# Nanobody changes against an actinomycete cupin domain

The target is a cupin domain from Actinomycetes.

Target sequence: MRHFVSESAESYVVGEVDVARWEQFGLGDVMPFNAMWYTVPPGVSSPRDCHPELELSVVISGTAAVETGGTITEVAKGSCFLLDSEEAHVIHNRSTDEPVMVFTTYWMPLGSTPDAVVAGEGTR

Starting nanobody, the binder (numbered sequentially, not by an antibody scheme): QVQLVESGGALVQPGGSLRLSCAASGFTSSKYDTRWYRQAPGKEREWVAGMNAFLGSISYEDSVKGRFTISRDDARNTVYLQMNSLKPEDTAVYYCNVEETESYWGQGTQVTVSS

Co-folded model of the target and the binder:
């Protein structure tokens, strides 16, 4: 069993959002998807994000107001949300005093070829 | 003030290489998604490559995979696009983009691939 603690993980800031990617734990040989924790401070909104990876997220604490397709959905602690490939989104924290913490897993759509190593035009 | 300044565009022969630069000021570019777009004459602007700040992933448009490489130099607050094996269809104005609460664009740099 391996145990991971968000409080001691290395993190960086995207906009005003703290992000701790699980790449730091070296699990690429056993984990066929990626993961991160992120924390949105009170009153903050994330930058708008859009990417080919799908995201499955669970709200660990606080309430996330998830904006996509012109609609905002409130996602409470313990609830999950799935973002489809290329689904543009913003995560809002509407609380004045409570941070929103989210655990997210993400992966490329099935059948996709990784971008990490590409040798010439015909090798994909 | 947020500013993006592209440079490195030139006239090159087919099969040649260029490195484009996007120098950022007024913000730290590693904190935001950074993208390259291009626009050929009479066409719409199209996405070429991107670095996602949340996921730490790099992705490319299919026609440039294996030929183009996006990278960054955090000390210089600069993002690069290395373009190898250039083709006439790569001829375009190349734009750097940063998505924050607003979308910021550079002025563009012209790449021309012609014999």
């Amino acid at each position: 069993m391996r145990h991971f603690v968000s409080e001691s993980a290395e993190s960086y800031v995207v906009g005003e959002v703290d992000v701790a990617r699980w790449e730091q734990f070296g699990l690429g040989d056993v984990m066929p998807f990626n993961a991160m924790w992120y924390t949105v401070p009170p009153g903050v909104s994330s930058p708008r994000d859009c990417h080919p990876e799908l995201e499955l997220s669970v709200v660990i604490s606080g309430t996330a107001a998830v904006e996509t397709g012109g609609t905002i959905t409130e996602v409470a602690k313990g609830s999950c949300f799935l973002l489809d490939s290329e689904e543009a989104h913003v995560i809002h924290n509407r609380s004045t005093d409570e941070p929103v913490m989210v655990f997210t897993t993400y992966w490329m759509p099935l059948g996709s070829t990784p971008d990490a190593v590409v040798a010439g035009e015909g090798t994909r | 003030q947020v500013q993006l300044v592209e440079s490195g565009g030139a006239l090159v022969q087919p099969g040649g290489s260029l490195r484009l630069s996007c120098a950022a000021s007024g913000f730290t570019s590693s904190k935001y998604d950074t993208r390259w777009y291009r626009q050929a004459p009479g066409k719409e602007r199209e996405w070429v490559a991107g670095m996602n700040a949340f996921l730490g992933s790099i992705s490319y448009e299919d026609s440039v995979k294996g030929r183009f490489t996006i990278s960054r130099d955090d000390a210089r607050n600069t993002v690069y696009l290395q373009m190898n094996s250039l083709k006439p269809e790569d001829t375009a104005v190349y734009y750097c983009n940063v998505e924050e609460t607003e979308s910021y664009w550079g002025q563009g740099t012209q790449v021309t691939v012609s014999s």

All structures and binding outcomes here are computed predictions, with no experiment behind them.

## CDR2 and its neighbouring loops

Is the D33H, A53E, G56Y, S57Q mutant predicted to bind less well than the starting design, our first template?

Yes, weaker binding is predicted, and no reliable pose emerges. In the template, CDR1 Asp33 sits near the target's like-charged Asp49. In CDR2, Ala53 rests against target Val14 and bonds through its backbone to Tyr12, Gly56 grazes Arg21, and Ser57 hydrogen-bonds to Glu53. Larger side chains may crowd this loop, outweighing any relief of charge repulsion.

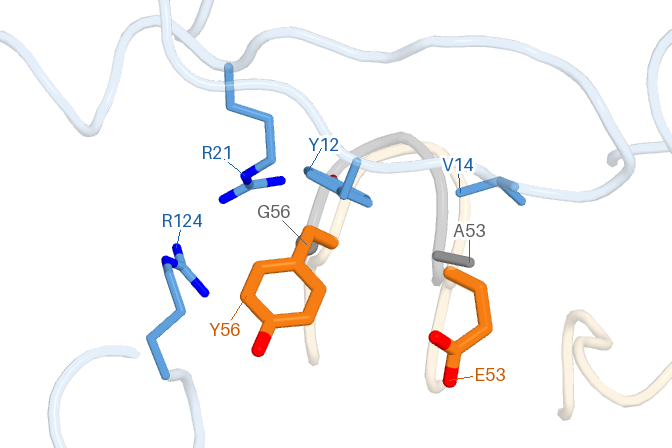
G56Y and A53E are shown near target Tyr12, Val14 and Arg21, with old side chains gray, new ones orange and target residues blue. Throughout, dashed lines are the polar contacts of just the one model drawn; the discussion ignores those that don't recur across predictions.

Would ordering N52Y with L55M give me a better predicted binder than I have now?

No, a worse binder is predicted, with no dependable placement. Both changes lie in CDR2. Asn52 hydrogen-bonds to target Asp49, while Leu55 nestles among the target's Met36, His51, Glu53 and Tyr106. Unbranched methionine may fit that pocket less snugly, but the pair cannot be separated here.

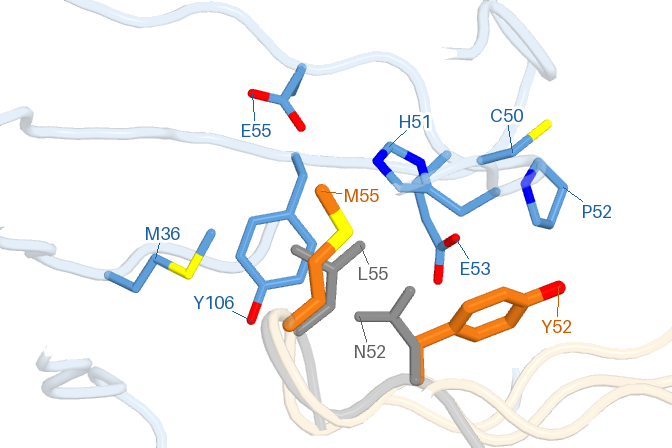
L55M and N52Y are shown with target Met36, Cys50, His51, Pro52 and Tyr106.

Briefly: K31N, N52Y, E100T, T101R and binding?

They improve it in the prediction, so this mutant becomes the template. CDR1 Lys31 made a backbone-to-backbone bond with target Gly15; Asn31 bonds to that backbone and lies against Val14 and Gly15. Tyr52 trades the bond to target Asp49 for packing along Cys50, His51 and Pro52, a surface that plausibly suits a flat ring. In CDR3, Thr100 and Arg101 only brush target Arg48 and His92, where their predecessors had no steady contact.

The pose also shifts. Binder Asp33 and Arg35 now bond to the target's Cys50 backbone, and the Phe54 backbone switches from target Tyr12 to Arg21. Binder Ala53 leaves Tyr12 and Val14. No single change earns the credit, but Tyr52 is evidently tolerated.

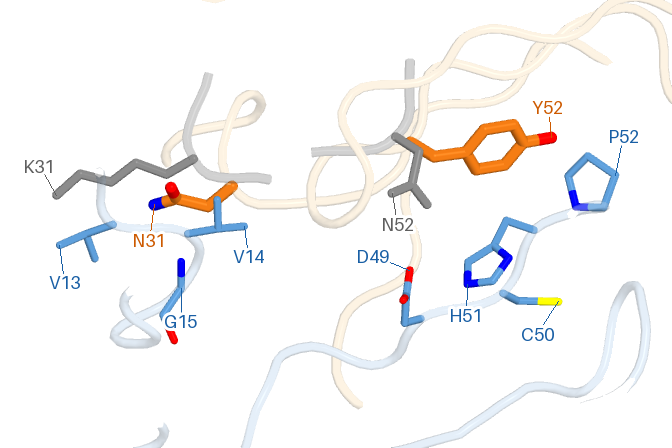
K31N and N52Y are shown with target Val14, Gly15, Cys50, His51 and Pro52.

## The tip of CDR2

L55F, G56Y, S57K, I58R: keep or toss, binding-wise?

Toss; predicted binding worsens sharply, and the mutant finds no convincing pose. Leu55 fills the target pocket by Met36 and Tyr106, while Gly56 and Ile58 only skim target Arg21 and Asp115. Lysine could in principle pair with target Glu53, as Ser57 does by hydrogen bonding, but so much added bulk probably keeps the loop from seating.

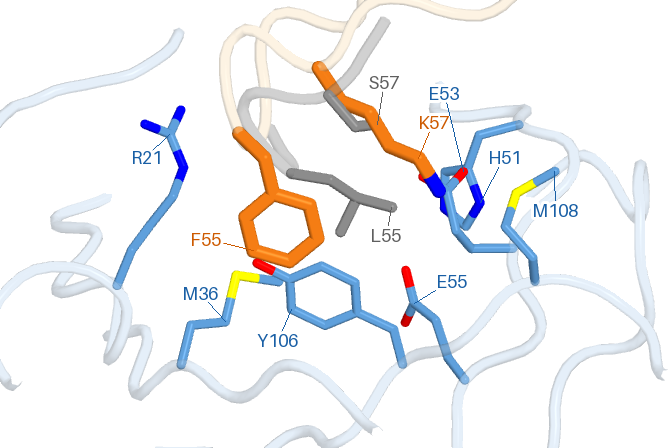
L55F and S57K are laid onto the template's pose, near target Met36, His51, Glu53 and Tyr106.

Is the N31K, F54I, L55G, S57G mutant expected to bind less well than the template?

Yes, much weaker binding is expected, and its position is unresolved. Phe54 covers the target's Val14, Val17, Val19, Met36, Tyr38 and Asp49, a largely hydrophobic patch that isoleucine may be too short to span. The glycines remove Leu55's pocket-filling side chain and Ser57's hydroxyl, and likely loosen the loop. The mutant also gives up Asn31, which contacts target Gly15.

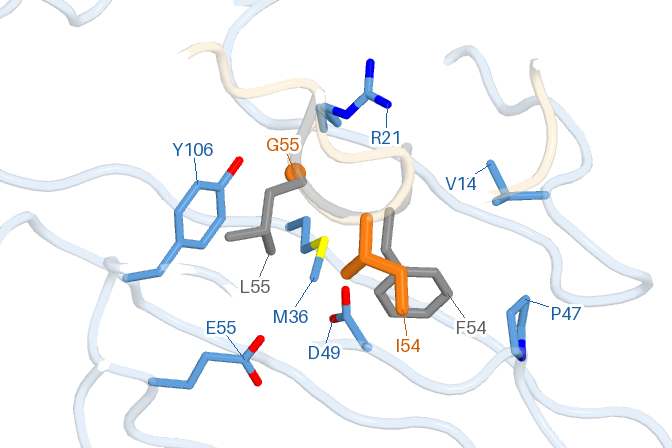
F54I and L55G are laid onto the template's pose, near target Val14, Arg21, Met36 and Tyr106.

Would ordering A53W with L55M give me a better predicted binder than I have now?

No, a far worse binder is predicted, with no trustworthy pose. Ala53 bonds to target Arg21 through its backbone, and such a close approach may leave little room for tryptophan. Methionine again replaces Leu55 in the pocket, so the blame cannot be assigned to either change alone.

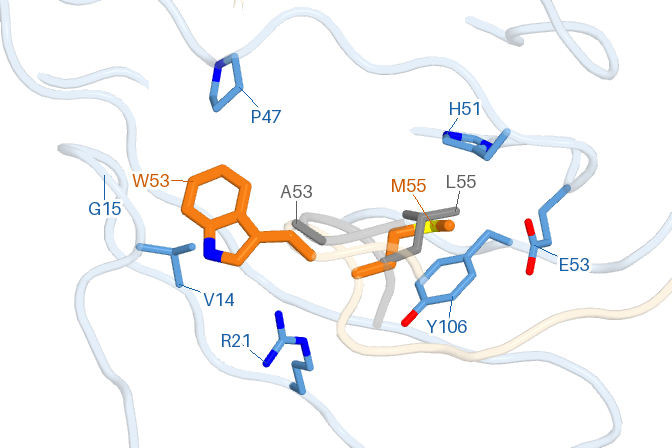
L55M and A53W are shown with target Val14, Arg21, His51 and Tyr106.

Briefly: F54M, L55I and binding?

The pair improves predicted binding and is carried into the template. Met54 keeps Phe54's contacts with target Val14, Val17, Val19, Tyr38 and Asp49 but drops Met36. Ile55 occupies the same pocket as leucine and retains the backbone bond to target Tyr106. Both lose backbone bonds to target Arg21 in this model, so the contacts do not explain the gain. Flexible methionine beside compact isoleucine may simply fit better.

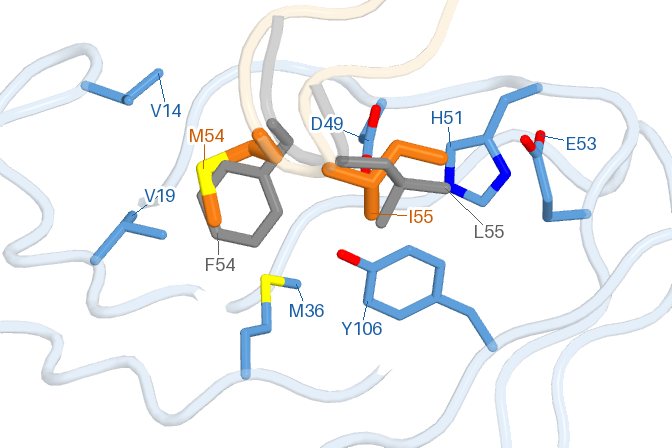
F54M and L55I are shown with target Val14, Val19, Met36, His51 and Tyr106.

## The flanks of the interface

D33W, E99Q: keep or toss, binding-wise?

Toss; expected binding falls steeply, and no clear pose remains. Although CDR1 Asp33 lies near the target's acidic Asp49, it also bonds to the Cys50 backbone. CDR3 Glu99 forms a salt bridge with target Arg48. Tryptophan cannot mimic a small carboxylate, and neutral glutamine cannot form a salt bridge, so either loss could matter.

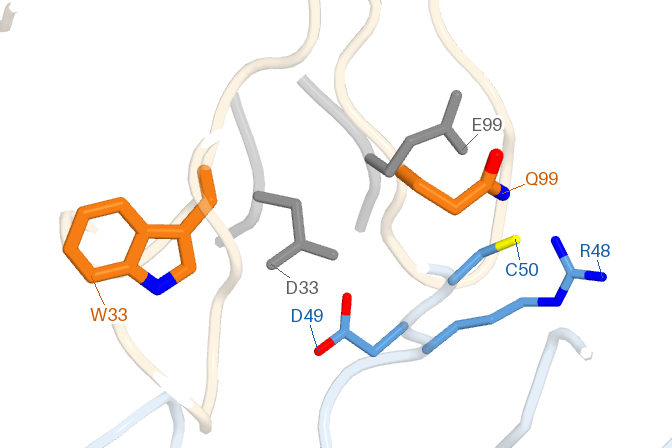
D33W and E99Q are shown with target Arg48, Asp49 and Cys50.

Is the I58K mutant predicted to bind less well than the template?

No; better binding is predicted, and Lys58 joins the template. Ile58, in CDR2, has no steady contact by this stage, and lysine only just reaches target Asp115. Framework Lys65 gains packing against Asp115 and a bond to the target's Thr113 backbone, while binder Asn31 loses touch with Val14. This lone change owns the gain, perhaps because a positive charge suits the target's acidic tail.

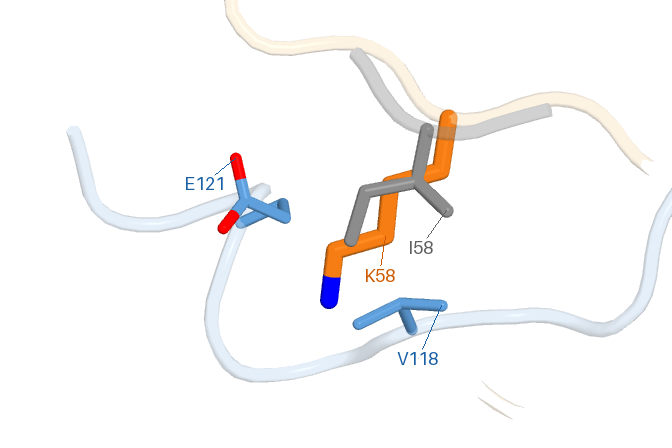
I58K is shown with target Val118 and Glu121.

## Changes spread across the loops

Would ordering I55F, S57T, K58I and R101T give me a better predicted binder than I have now?

No, the prediction is a worse binder. Phe55 keeps the pocket contacts and reaches target Glu55, but loses the backbone bond to Arg21 that Ile55 makes in the current template. Thr57 preserves the bond to target Glu53, Ile58 merely grazes Asp115, and position 101 has no steady contact either way.

The pose slides toward the starting arrangement. Binder Ala53 returns to target Tyr12 and Val14, while Asn31 lets go of Gly15 and Asp33 of Cys50. The larger ring may drive this, though undoing the helpful I58K could also contribute to the decline.

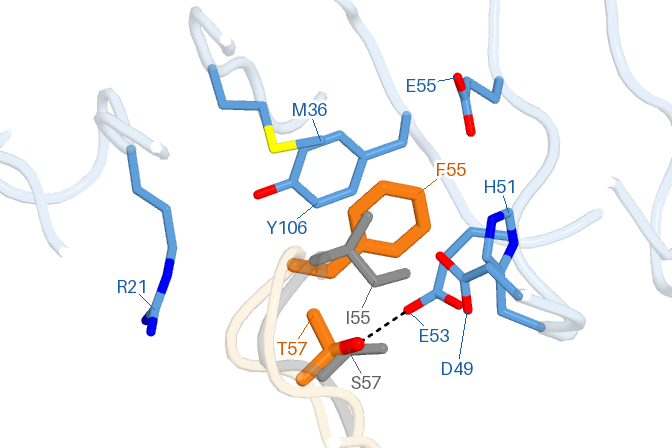
I55F and S57T are shown with target Arg21, Met36, Glu53, Glu55 and Tyr106.

Briefly: N31K, Y52N, M54I, T100R and binding?

They impair it severely in the prediction, leaving no credible pose. The mutant gives up Asn31, which holds target Gly15, and the Tyr52 ring along Cys50 to Pro52. Isoleucine may fit the valine patch less well than Met54, and Arg100 could repel target Arg48, which Thr100 brushes. Any of these might contribute.

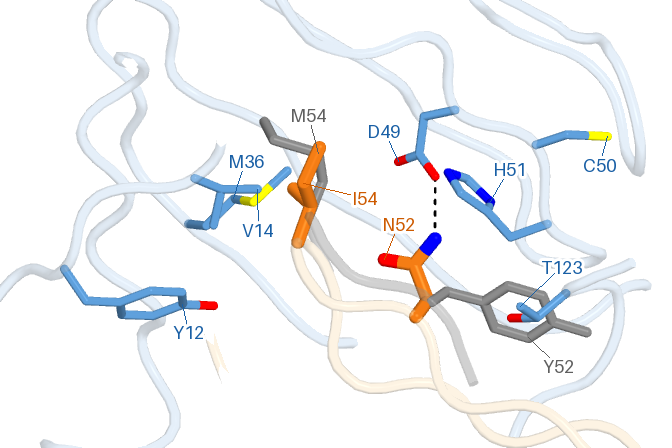
M54I and Y52N are shown with target Val14, Met36, Asp49, Cys50 and His51.

## The hydrophobic pair in CDR2

M54F, I55M: keep or toss, binding-wise?

Toss; modelled binding worsens. Phe54 spreads farther, adding target Val17, Met36, Ser46 and Pro47 but leaving Tyr38, and Met55 extends to target Glu55. Both lose the template's backbone bonds to target Arg21. The binder's 53–54 backbone bonds to Tyr12 instead, and Asp33 releases target Cys50. The broader packing seems to come at the expense of the template's hydrogen bonds.

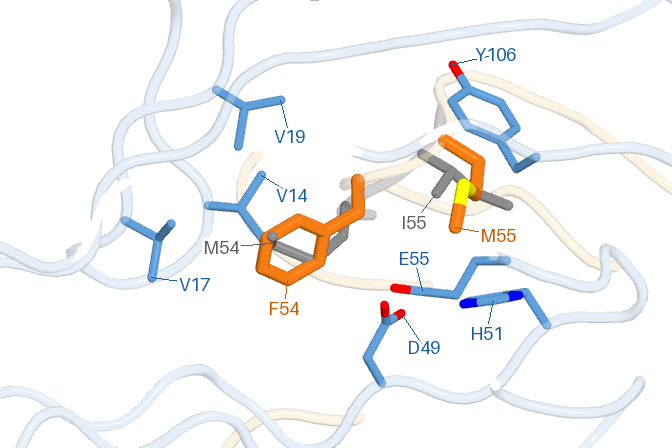
M54F and I55M are shown with target Val14, Val17, Val19, Glu55 and Tyr106.

Is the M54F mutant expected to bind less well than the template?

Yes, weaker binding is expected. Phenylalanine adds contacts with target Val17 and Met36 but lacks Met54's backbone bond to Arg21, and binder Lys65 stops packing against Asp115. This single change shows that methionine is favored in this template. Phe54 did bond to Arg21 in an earlier template, so the rigid ring may be less adaptable rather than unable to fit.

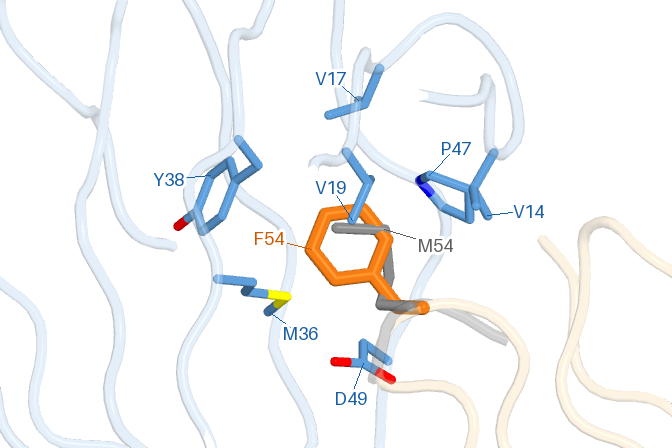
M54F is shown with target Val14, Val17, Val19, Met36 and Tyr38.

Would ordering A53W, I55W, S57N and K58L give me a better predicted binder than I have now?

No, a much worse binder is expected, and its placement is uncertain. Tryptophans probably overfill the space at Ala53, beside target Arg21, and the pocket around Ile55. Asparagine may not reproduce Ser57's bond to target Glu53, and leucine removes the charge near Asp115.

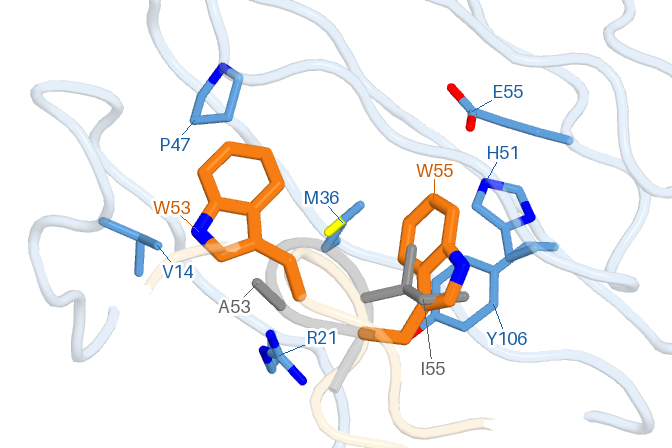
I55W and A53W are shown with target Val14, Arg21, Met36, His51 and Tyr106.

## The CDR3 edge and the CDR2 turn

Briefly: T100K, R101F and binding?

They impair predicted binding. Lys100 skims target Arg48 just as threonine does, and neither arginine nor phenylalanine at 101 holds a steady contact. The contacts offer no explanation, although a lysine near Arg48 could be electrostatically unfavorable.

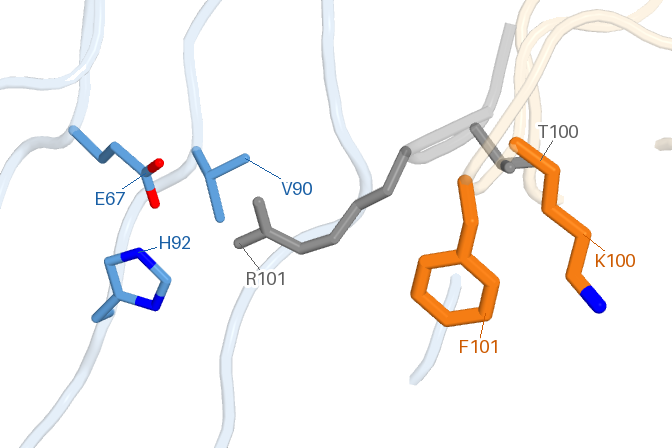
T100K and R101F are shown with target Glu67, Val90 and His92.

A53W, G56A: keep or toss, binding-wise?

Toss; predicted binding worsens greatly, with no settled pose. Ala53 and Gly56 both lie by target Arg21. Every mutant carrying Trp53 fares much worse, which suggests crowding, though that change is never tested alone. Alanine at 56 may also resist a turn that glycine allows.

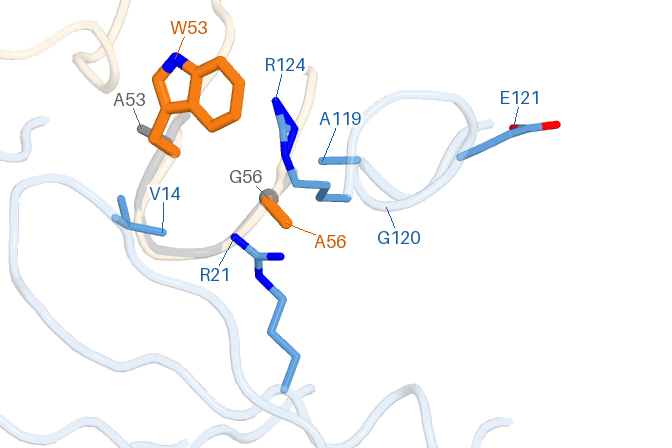
A53W and G56A are shown with target Val14, Arg21, Glu121 and Arg124.

## What this target wants from a binder

The best design carries K31N, N52Y, F54M, L55I, I58K, E100T and T101R. It is predicted to bind far better than the start, with moderate confidence in its interface.

Final sequence: QVQLVESGGALVQPGGSLRLSCAASGFTSSNYDTRWYRQAPGKEREWVAGMYAMIGSKSYEDSVKGRFTISRDDARNTVYLQMNSLKPEDTAVYYCNVETRESYWGQGTQVTVSS

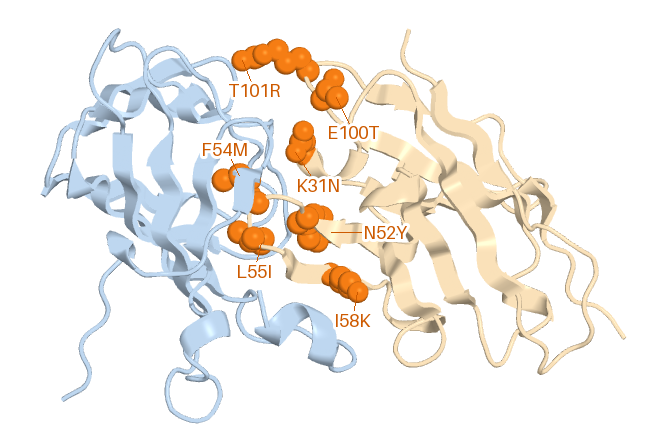
The whole final complex is shown with the target pale blue, the binder pale orange and side chains that differ from the start as orange spheres.

The predictions favor an interface centered on CDR2. They prefer flexible, hydrophobic Met54 on the target's Val14, Val19 and Tyr38, and a compact aliphatic residue, best Ile55, among its Met36, His51 and Tyr106. The best design also lays Tyr52 along target Cys50 to Pro52, keeps Ala53 and Gly56 small beside Arg21, and offers Ser57's hydroxyl to Glu53.

Around this core, the predictions favor Lys58 near target Asp115, which framework Tyr60 and Lys65 also contact. They support retaining Asn31 against target Gly15, Asp33 and Arg35 at the Cys50 backbone, and an acidic residue at 99, though these are never tested singly.

They disfavor phenylalanine in place of Met54 and, on evidence from combined changes, bulk at 33, 53 or 56, aromatics, methionine or glycine at 55, and positive charge at 100. Extra contacts alone do not bring better predicted binding.